# Substitutions in an Antibody Fv Facing a Lysobacter DUF2188 Domain

The target is a DUF2188 domain-containing protein from Lysobacter. The binder is an antibody Fv, a heavy-chain and a light-chain variable domain.

Target sequence: MRRVTFYAMQVGDHWEVACSQRGIEPQRHEDRARALAAAQEGAQGLWARERIATAVVVSEDDGGWHQAATYGDLLDF

Starting design: VH: EVQLQQSGPELVKPGASVKISCKASGYIDEFDVINWVKQSPEKSLEWIGEMKTRYAPPTYNQNFKAKATLTVDQSSSTAYMQLKSLTSEDSAVYYCARSLPDTNDPLAGVMDVWGTGTTVTVSS VL: DIQMTQSPASLSASVGATVTITCRTSENVKGDIAWYQQRQGKSPQLLVYAADNLADGVPSRFSGSGSGTQYSLKINSLQSEDVARYYCQHIGADYTTFGGGTQLEIK

Predicted complex (target, then binder):
């Protein structure tokens, strides 16, 4: 089963958190640290409440992406 | 209704590069995933990698990291795969395939729309 | 990596027969298996997802089953248009893997 991914990314002069899961609206944040913290809270919360495996991915200045966290997906050990 | 139209066949020399296009028609969700799959002449299928149509964190099969580069042009709804340093072992049919967004839905990661295929032949 | 062993590699049967294609996985994949049909000269098409769910438009003579490390695609009342190559797919969290394929022919 695929991970539900939270994306913390720079959009112009602000940051957004988006998610592939339906019913989770994009959120705007002033900086990277706030966006990352919100994405981690969302991802950890989804695992804790629903046992849905998740990941947090953050955009980098060089156009790349960094996986900042994962929650769950060890075959429910 | 989504259709994926791929670029035409390529006959190329060893050491060259090729860039295959995959144009989507119809509605594509911003979290839809475009996959690339190699079908060998022996008919085996290998997953090459994936890319979101709006968000661009490509994920590669380790065996293809040095071979393939995946990109997306959102303005034209076109995904691309570049293959470099071609050898005869790269001769294959290459497919793009849409999978639905990564959710907890049972359809997540299932390739429900396939492109028309692009035959690459690496000659001597 | 999850290894996928699909069997048989080739299969020949008469119209009207029941055939079964099997996919074995190196680890428990919890039903995250899809099945595809590829007719000669065509792109693959989805048949079954999540081990036992029939995709829209697929004839009811196709069915999927299995759990754990063993999954099957069954074709009842085999038709001549079922001549094709069949693949299983495991859908992992971060990657996906295909079985080696099964070529189905009519006797």
């Amino acid at each position: 089963m695929r991970r539900v991914t939270f994306y913390a990314m720079q959009v112009g002069d602000h940051w957004e958190v988006a998610c592939s899961q339906r019913g989770i609206e994009p959120q705007r944040h002033e900086d990277r640290a706030r966006a990352l913290a919100a994405a981690q809270e969302g991802a950890q919360g989804l695992w804790a409440r629903e046992r849905i495996a998740t990941a947090v991915v953050v955009s980098e200045d060089d156009g790349g992406w960094h996986q900042a966290a994962t929650y769950g997906d060890l075959l429910d050990f | 209704e989504v259709q994926l139209q791929q670029s035409g066949p390529e006959l190329v020399k060893p050491g060259a590069s090729v860039k295959i296009s995959c144009k989507a028609s119809g509605y594509i969700d911003e979290f839809d995933v475009i996959n690339w799959v190699k079908q060998s002449p022996e008919k085996s299928l290998e997953w090459i990698g994936e890319m979101k149509t709006r968000y661009a964190p490509p994920t590669y099969n380790q065996n293809f990291k040095a071979k393939a580069t995946l990109t997306v042009d959102q303005s034209s709804s076109t995904a691309y795969m570049q293959l470099k340093s071609l050898t005869s072992e790269d001769s294959a049919v290459y497919y793009c395939a849409r999978s639905l967004p990564d959710t907890n839905d049972p359809l997540a990661g299932v390739m429900d729309v396939w492109g028309t295929g692009t035959t690459v032949t690496v000659s001597s | 990596d999850i290894q996928m062993t699909q069997s048989p590699a080739s299969l020949s049967a008469s119209v009207g027969a029941t055939v079964t294609i099997t996919c074995r996985t190196s680890e428990n994949v919890k039903g995250d298996i899809a099945w595809y049909q590829q007719r000669q000269g065509k792109s693959p098409q989805l048949l079954v997802y999540a081990a036992d769910n029939l995709a829209d438009g697929v004839p009811s003579r196709f069915s999927g089953s299995g759990s754990g490390t063993q999954y099957s695609l069954k074709i009842n009342s085999l038709q001549s248009e079922d001549v094709a190559r069949y693949y299983c797919q495991h859908i992992g969290a971060d990657y996906t893997t295909f079985g080696g394929g099964t070529q189905l022919e009519i006797k």

Residues are numbered sequentially along each chain shown. Every structure and every change in binding described here is a structure prediction model's estimate of the interface; nothing has been measured.

## The site

The antibody sits over the target's first strand and its neighbors. The target's N-terminus offers M1 and two positive residues, R2 and R3. Beside them lie the strand residues Y7 and M9, the stretch A18 to Q21, and the aromatic W65.

In the starting design, heavy-chain E50 and D102 form salt bridges with target R2, and light-chain D94 forms one with target R3. Heavy-chain F31 packs against Y7, A18, C19 and S20, while Y55 and P57 of the same chain cover M9 and W65. The light chain holds the N-terminus mostly through its own backbone: I91 and A93 pair with M1, and G92 and A93 reach R2.

Each problem below starts from the incumbent, the best design so far. Try to predict the answer before reading it.

## Heavy-chain P101E

Heavy-chain P101, in CDR-H3, only grazes target S20. What happens when this rigid, nonpolar residue becomes a glutamate?

Result: The design is a better predicted binder, and P101E is carried forward. E101 hydrogen-bonds to target Y7 and packs against S20. Nearby, heavy-chain D102 now packs on R22 and N104 on Q21, although F31 loses A18 and C19. A likely reason is that glutamate can hydrogen-bond with the tyrosine, which a proline side chain cannot do.

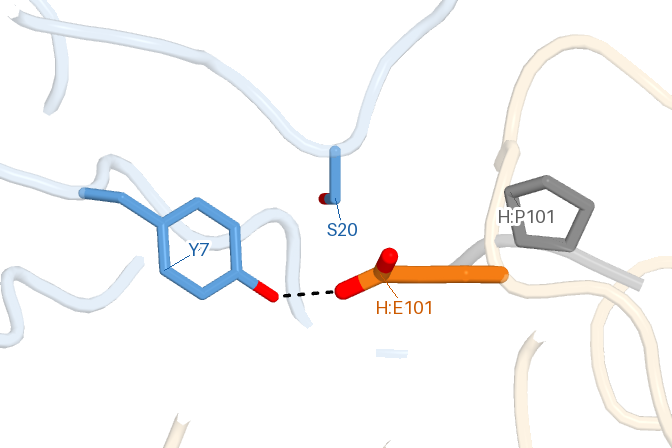
Close-up of heavy-chain P101E with target residues Y7 and S20; the old side chain is gray, the new one orange and the target's residues blue. Only one of the repeated predictions is pictured each time, with dashes for its possible hydrogen bonds; the discussion ignores those that don't recur across predictions.

## Light-chain A93D

Light-chain A93, in CDR-L3, pairs backbone to backbone with target M1 and R3, makes a further backbone hydrogen bond to R2, and packs on R3 and D73. Does an acid here profit from the arginines?

Result: Predicted affinity decreases sharply, and the incumbent stays. The model does not settle on a trustworthy placement for this variant, so no new contacts can be read from it. One plausible inference is that a larger, negative side chain is unwelcome in a close-fitting spot beside target D73.

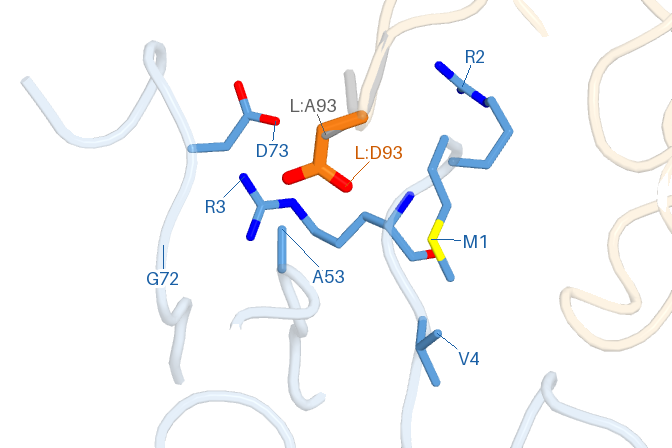
Close-up of light-chain A93D, laid onto the earlier design's pose, with target residues M1, R2, R3, V4, A53, G72 and D73.

## Heavy-chain A56G

Heavy-chain A56, in CDR-H2, lies at the edge of target Y7 and W65 with only marginal contact. What does removing its methyl group do?

Result: Predicted binding is stronger, and A56G joins P101E in the incumbent. G56 has the same marginal contact with Y7 and W65 as the alanine had, so the contacts do not explain the gain. Extra room beside two bulky aromatic residues is a possible reason, but only an inference.

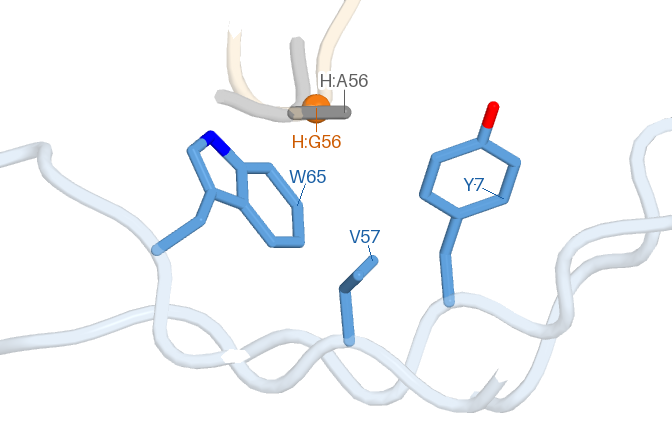
Close-up of heavy-chain A56G with target residues Y7, V57 and W65.

## Heavy-chain D102N

Heavy-chain D102 packs on target Q21 and R22, and its side chain hydrogen-bonds to the backbone of R22. How much depends on its negative charge?

Result: Predicted affinity is essentially unchanged, and the incumbent keeps D102. N102 retains the hydrogen bond to the R22 backbone. Its neighbor T103 gains a backbone pairing with target S20 but loses its packing on M1 and its hydrogen bond to Q21. Asparagine is nearly the same size as aspartate and still polar, which probably explains the small effect.

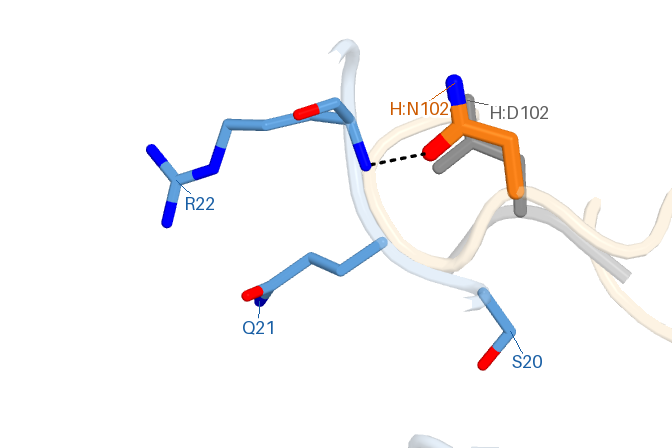
Close-up of heavy-chain D102N with target residues S20, Q21 and R22.

## Heavy-chain D32E and G56V

Here two substitutions arrive together. Heavy-chain D32, in CDR-H1, forms a salt bridge with target R22, and G56 sits lightly beside Y7 and W65. Can a longer acid and a bulkier neighbor improve on them?

Result: The pair is computed to be unfavorable, and neither substitution is kept. E32 has no steady contact with the target, so the salt bridge is gone. V56 does pack on Y7 and W65, but neighboring Y55 loses its contacts with Y7, M9 and W65. Valine's bulk may be displacing the tyrosine, though the share of each substitution is unknown.

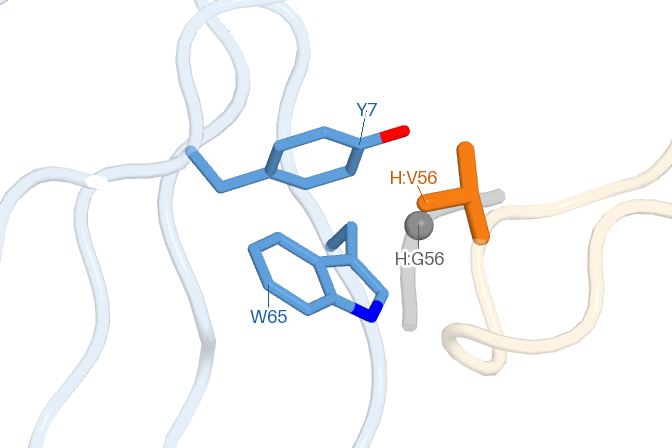
Close-up of heavy-chain G56V with target residues Y7 and W65.

## Heavy-chain Y55L and D102A

Heavy-chain Y55 packs on target Y7, M9 and W65; D102 touches Q21 and R22 and hydrogen-bonds to the R22 backbone. What if the first becomes aliphatic and the second loses its polar group?

Result: The design is about as good a predicted binder as the incumbent, which stays as it was. L55 covers the same three target residues, and A102 still packs on R22. T103 gains a backbone pairing with S20 and gives up M1. Leucine is also hydrophobic, which suits this patch, but the paired test could hide two opposing effects.

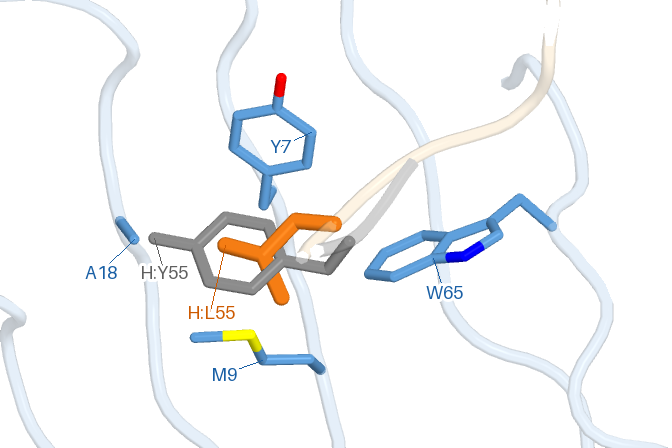
Close-up of heavy-chain Y55L with target residues Y7, M9, A18 and W65.

## Heavy-chain G56I and D102T

Position 56 now receives isoleucine in place of the glycine that lies lightly against target Y7 and W65. At the same time D102, with its contacts to Q21 and R22, becomes threonine. Does added hydrophobic surface pay?

Result: Predicted binding is much weaker, and both substitutions are dropped. I56 packs on Y7, V57 and W65, and T102 still packs on Q21 and R22 but without the hydrogen bond to the R22 backbone. Y55 again loses Y7, M9 and W65. Crowding by the bulky isoleucine is a reasonable suspicion, not an isolated cause.

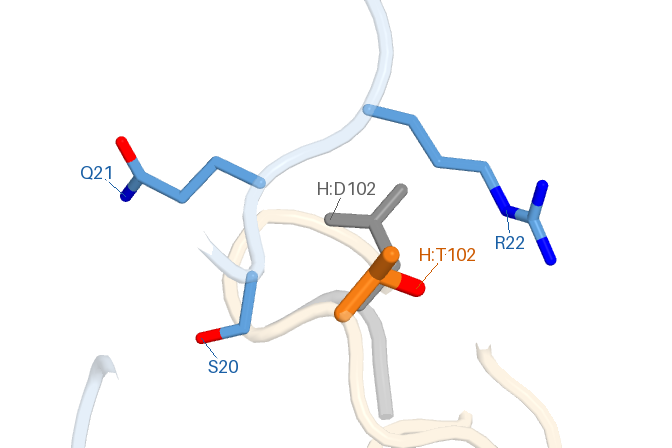
Close-up of heavy-chain D102T with target residues S20, Q21 and R22.

## Light-chain G92R

Light-chain G92, in CDR-L3, makes a backbone hydrogen bond to target R2. What follows when this smallest of residues becomes a long, positive one?

Result: The variant is a far poorer predicted binder, so G92 remains. R92 has only passing contact with M1, L75 and F77, the hydrogen bond to R2 disappears, and the whole antibody shifts. Heavy-chain R54 finds a salt bridge with target E16, but T103 loses M1 and Q21. A large positive side chain probably fits poorly where glycine lay close to an arginine.

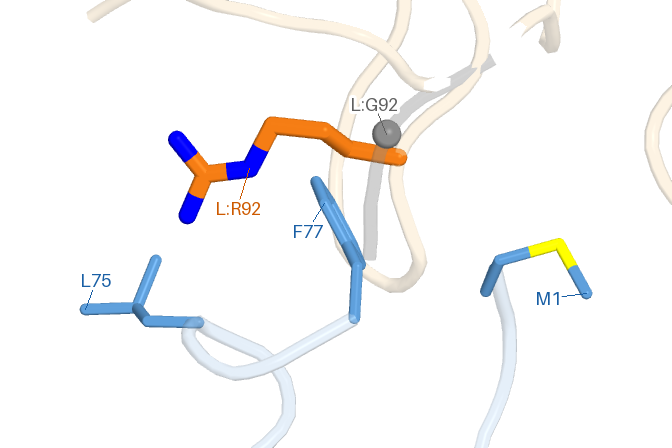
Close-up of light-chain G92R, with the old binder laid onto the new pose, and target residues M1, L75 and F77.

## Heavy-chain G56R and E101R

Two arginines are introduced together: one replaces G56 beside target Y7 and W65, the other replaces E101, which hydrogen-bonds to Y7 and packs on S20. Does this face of the target accept more positive charge?

Result: Predicted affinity falls steeply, and the incumbent is unchanged. R56 packs on Y7, while Y55 loses Y7 and M9. R101 still packs on S20 and its side chain hydrogen-bonds to the backbone of R3, but it lies close to R2. Repulsion between like charges is a likely contributor, though the two substitutions are not separated.

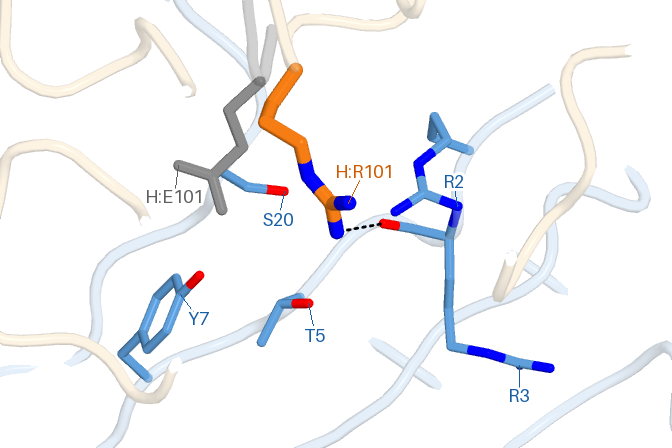
Close-up of heavy-chain E101R with target residues R2, R3, T5, Y7 and S20.

## Heavy-chain T103Y and light-chain G92Y

Heavy-chain T103 packs on target M1, R2 and V4 and hydrogen-bonds to Q21; light-chain G92 makes its backbone hydrogen bond to R2. Can two tyrosines find more to hold?

Result: The pair is computed to be strongly unfavorable, and neither is adopted. Y103 packs on R2, V4 and I52 and pairs with the S20 backbone. Y92 packs on M1, L74 and L75, yet light-chain A93 loses its backbone hydrogen bonds to M1, R2 and R3. The bulk at position 92 may be prying that segment away, but the test cannot say which tyrosine matters more.

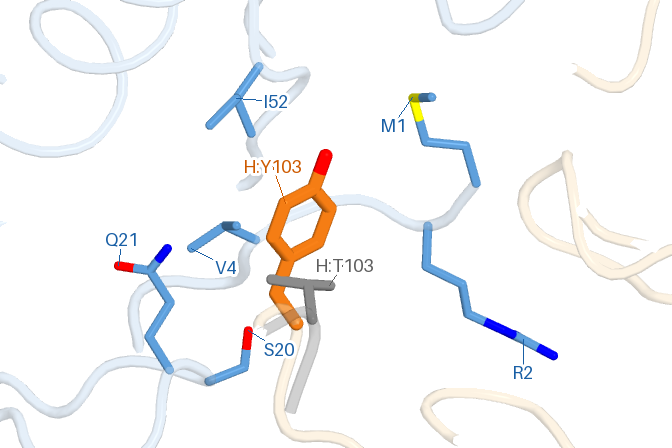
Close-up of heavy-chain T103Y with target residues M1, R2, V4, S20, Q21 and I52.

## Light-chain I91L and G92L

Light-chain I91 pairs with the M1 backbone and packs on target R2, next to G92 and its hydrogen bond to R2. Would two leucines serve as well?

Result: Predicted binding is much weaker, and both original residues stay. L91 keeps the pairing with M1 but no longer packs on R2. L92 packs on L75, the hydrogen bond to R2 is lost, and the pose shifts, bringing heavy-chain K52 near the like-charged R2. A side chain at position 92 probably costs more room than its hydrophobic contact repays, but I91L may share the blame.

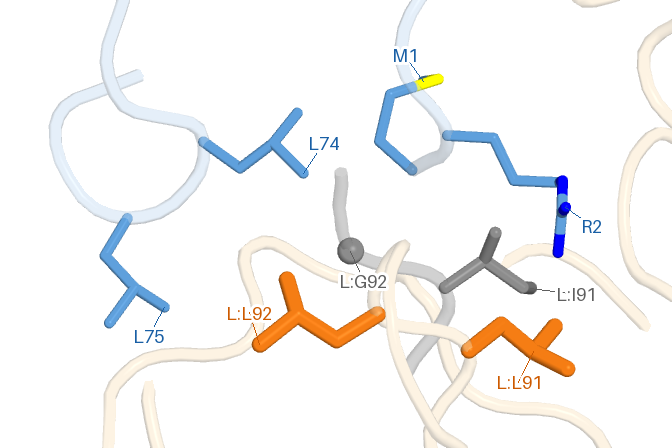
Close-up of light-chain I91L and G92L with target residues M1, R2, L74 and L75.

## Heavy-chain D102Q

Heavy-chain D102 returns to the test, still packing on target Q21 and R22 and hydrogen-bonding to the R22 backbone. Does a longer, neutral side chain do the job?

Result: The design is a poorer predicted binder, and D102 stays. Q102 packs on R22 and hydrogen-bonds to it, while T103 loses M1 and Q21. Those T103 losses also occur with asparagine, which leaves predicted binding level, so they do not explain the drop. Glutamine's extra length is one possible reason.

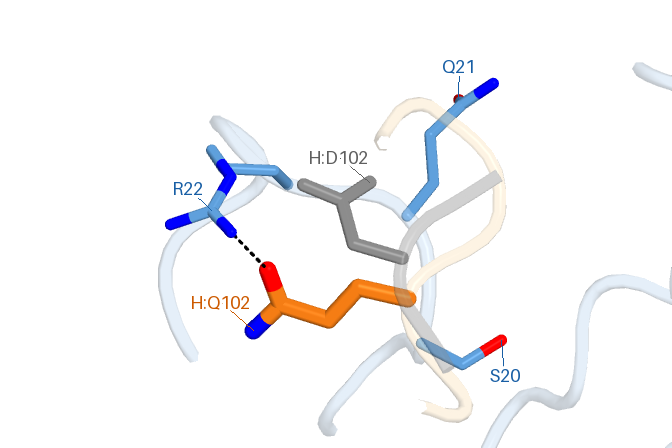
Close-up of heavy-chain D102Q with target residues S20, Q21 and R22.

## Light-chain A93E

Light-chain A93 still pairs with the backbones of target M1 and R3, hydrogen-bonds to R2 and packs on R3. Can glutamate, longer than aspartate, reach a better position?

Result: Predicted affinity drops by a large margin, and the alanine is retained. E93 keeps the backbone hydrogen bond to R2 but loses the pairings with M1 and R3, and it packs on L74. Heavy-chain T103 also lets go of M1 and V4. The spot probably has little room for anything bigger than alanine, whatever the attraction of nearby arginines.

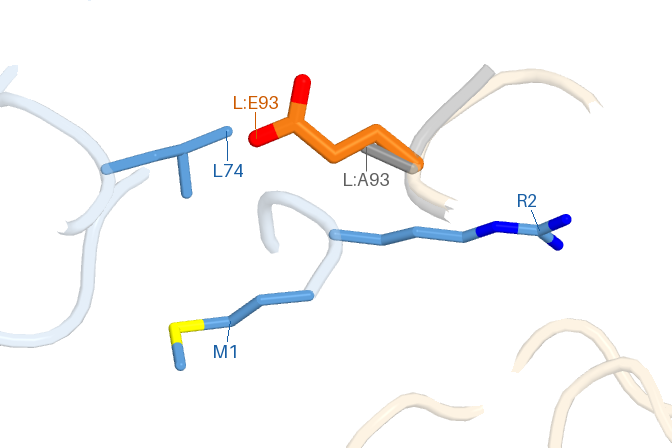
Close-up of light-chain A93E, with the old binder laid onto the new pose, and target residues M1, R2 and L74.

## Heavy-chain P57Y and E101S

Heavy-chain P57 packs on target V57 and W65, and E101 holds Y7 and S20. What is the net effect of an aromatic ring at the first and a short polar residue at the second?

Result: The pair gives a better predicted binder, and both substitutions enter the incumbent. Y57 packs on T5, Y7, V57 and W65, and the S101 side chain hydrogen-bonds to the S20 backbone. T103 loses R2, and light-chain A93 loses its packing on R3. The broad tyrosine ring suits a patch containing Y7 and W65, but the gain belongs to the pair as tested.

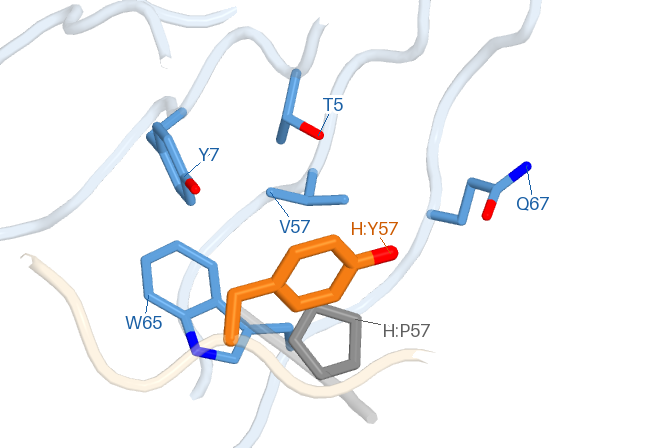
Close-up of heavy-chain P57Y with target residues T5, Y7, V57, W65 and Q67.

## Heavy-chain E30W and E50Q

Heavy-chain E30 has no steady contact with the target, whereas E50 forms a salt bridge with R2. What happens when both lose their charge?

Result: Predicted binding is weaker, and the incumbent keeps both glutamates. W30 touches nothing steadily, and Q50 retains only a hydrogen bond to R2. Heavy-chain K52 gains hydrogen bonds to T5 and the R3 backbone, without rescuing the design. Trading a charged partner of R2 for a neutral one is the likelier cost, though W30 is not ruled out.

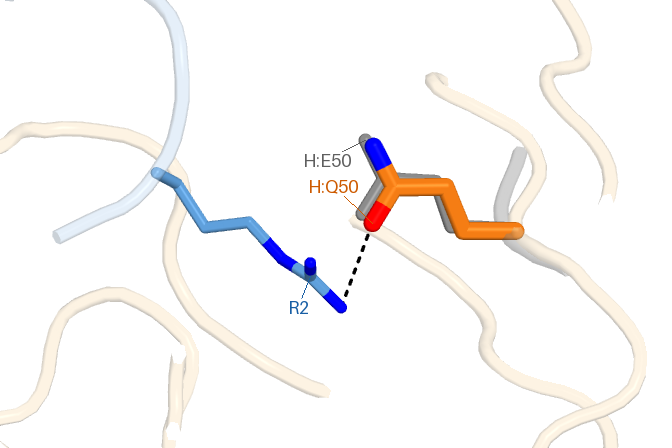
Close-up of heavy-chain E50Q with target residue R2.

## Heavy-chain F31H

In the present incumbent, heavy-chain F31 has no steady contact with the target. Is it therefore free to become histidine?

Result: No; the variant is computed to be unfavorable, and F31 stays. H31 does pack on target R22, so the listed contacts do not explain the loss. Histidine is more polar than phenylalanine and can carry positive charge, which may suit a place beside an arginine poorly.

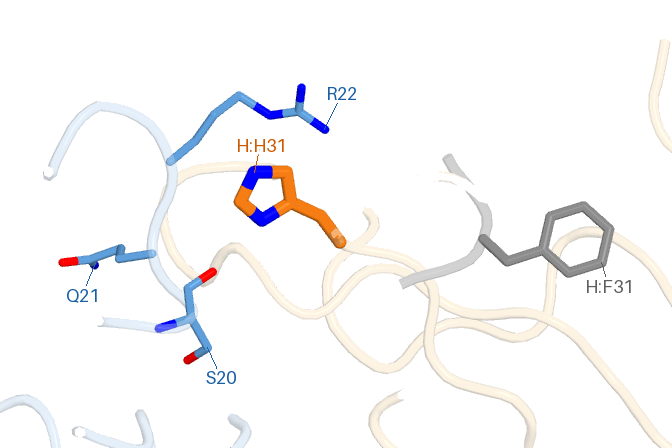
Close-up of heavy-chain F31H, with the old binder laid onto the new pose, and target residues S20, Q21 and R22.

## Heavy-chain K52A and S101E

Heavy-chain K52 packs on target S20, and the S101 side chain hydrogen-bonds to the S20 backbone. What if the lysine is cut back to alanine while glutamate returns at position 101?

Result: Predicted affinity increases, and both substitutions are carried forward. E101 again hydrogen-bonds to Y7 and packs on S20, while A52 barely meets Y7. Heavy-chain R54 gains a hydrogen bond to the C19 backbone, and N104 gains one to Q21; Y57 loses T5. Swapping positive charge for negative probably suits a target face rich in arginine, but the two contributions are not separated.

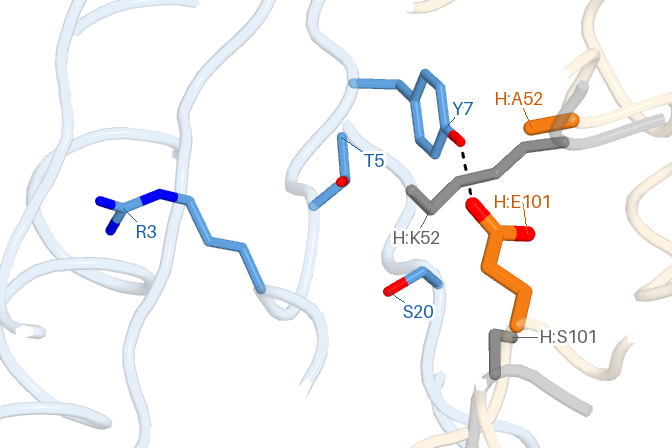
Close-up of heavy-chain K52A and S101E with target residues R3, T5, Y7 and S20.

## The final design

This last incumbent is the overall best, a far better predicted binder than the starting design. It differs from the start by four heavy-chain substitutions: K52A, A56G, P57Y and P101E.

Final design: VH: EVQLQQSGPELVKPGASVKISCKASGYIDEFDVINWVKQSPEKSLEWIGEMATRYGYPTYNQNFKAKATLTVDQSSSTAYMQLKSLTSEDSAVYYCARSLEDTNDPLAGVMDVWGTGTTVTVSS VL: DIQMTQSPASLSASVGATVTITCRTSENVKGDIAWYQQRQGKSPQLLVYAADNLADGVPSRFSGSGSGTQYSLKINSLQSEDVARYYCQHIGADYTTFGGGTQLEIK

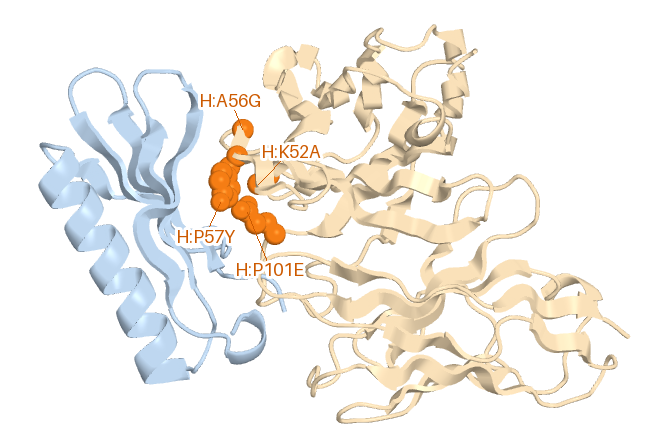
The whole final complex, with the target pale blue, the binder pale orange and the side chains that differ from the start shown as orange spheres.

## What this target wants from a binder

The predictions favor negative charge around the target's arginines. In the final model, heavy-chain E50 pairs with R2, heavy-chain D29 with R22 and light-chain D94 with R3. Neutralizing E50 accompanies a loss, though alongside E30W. Heavy-chain D102 is more tolerant: asparagine is neutral there, while glutamine is worse.

The Y7 and W65 patch favors broad hydrophobic side chains from heavy-chain Y55 and Y57. Leucine at 55 is tolerated in a paired test, and the benefit of Y57 is also known only from a pair. Between them, position 56 favors glycine: it beats alanine directly, and valine, isoleucine and arginine all appear in losing pairs in which Y55 gives up contacts.

At heavy-chain 101, glutamate beats proline on its own, reaching Y7 and S20. Serine also appears in a winning pair, whereas arginine appears in a heavily losing one.

The N-terminus, M1 to R3, favors a light-chain loop that comes close with small side chains and binds through its backbone. A93 should stay small, since both acids tried there are strongly unfavorable. G92 should stay glycine: arginine alone is costly, and tyrosine and leucine fail in combination.

Above all, the predictions advise against adding bulk at close-fitting positions or positive charge beside the arginines. A new contact is not enough if it costs the neighbors theirs.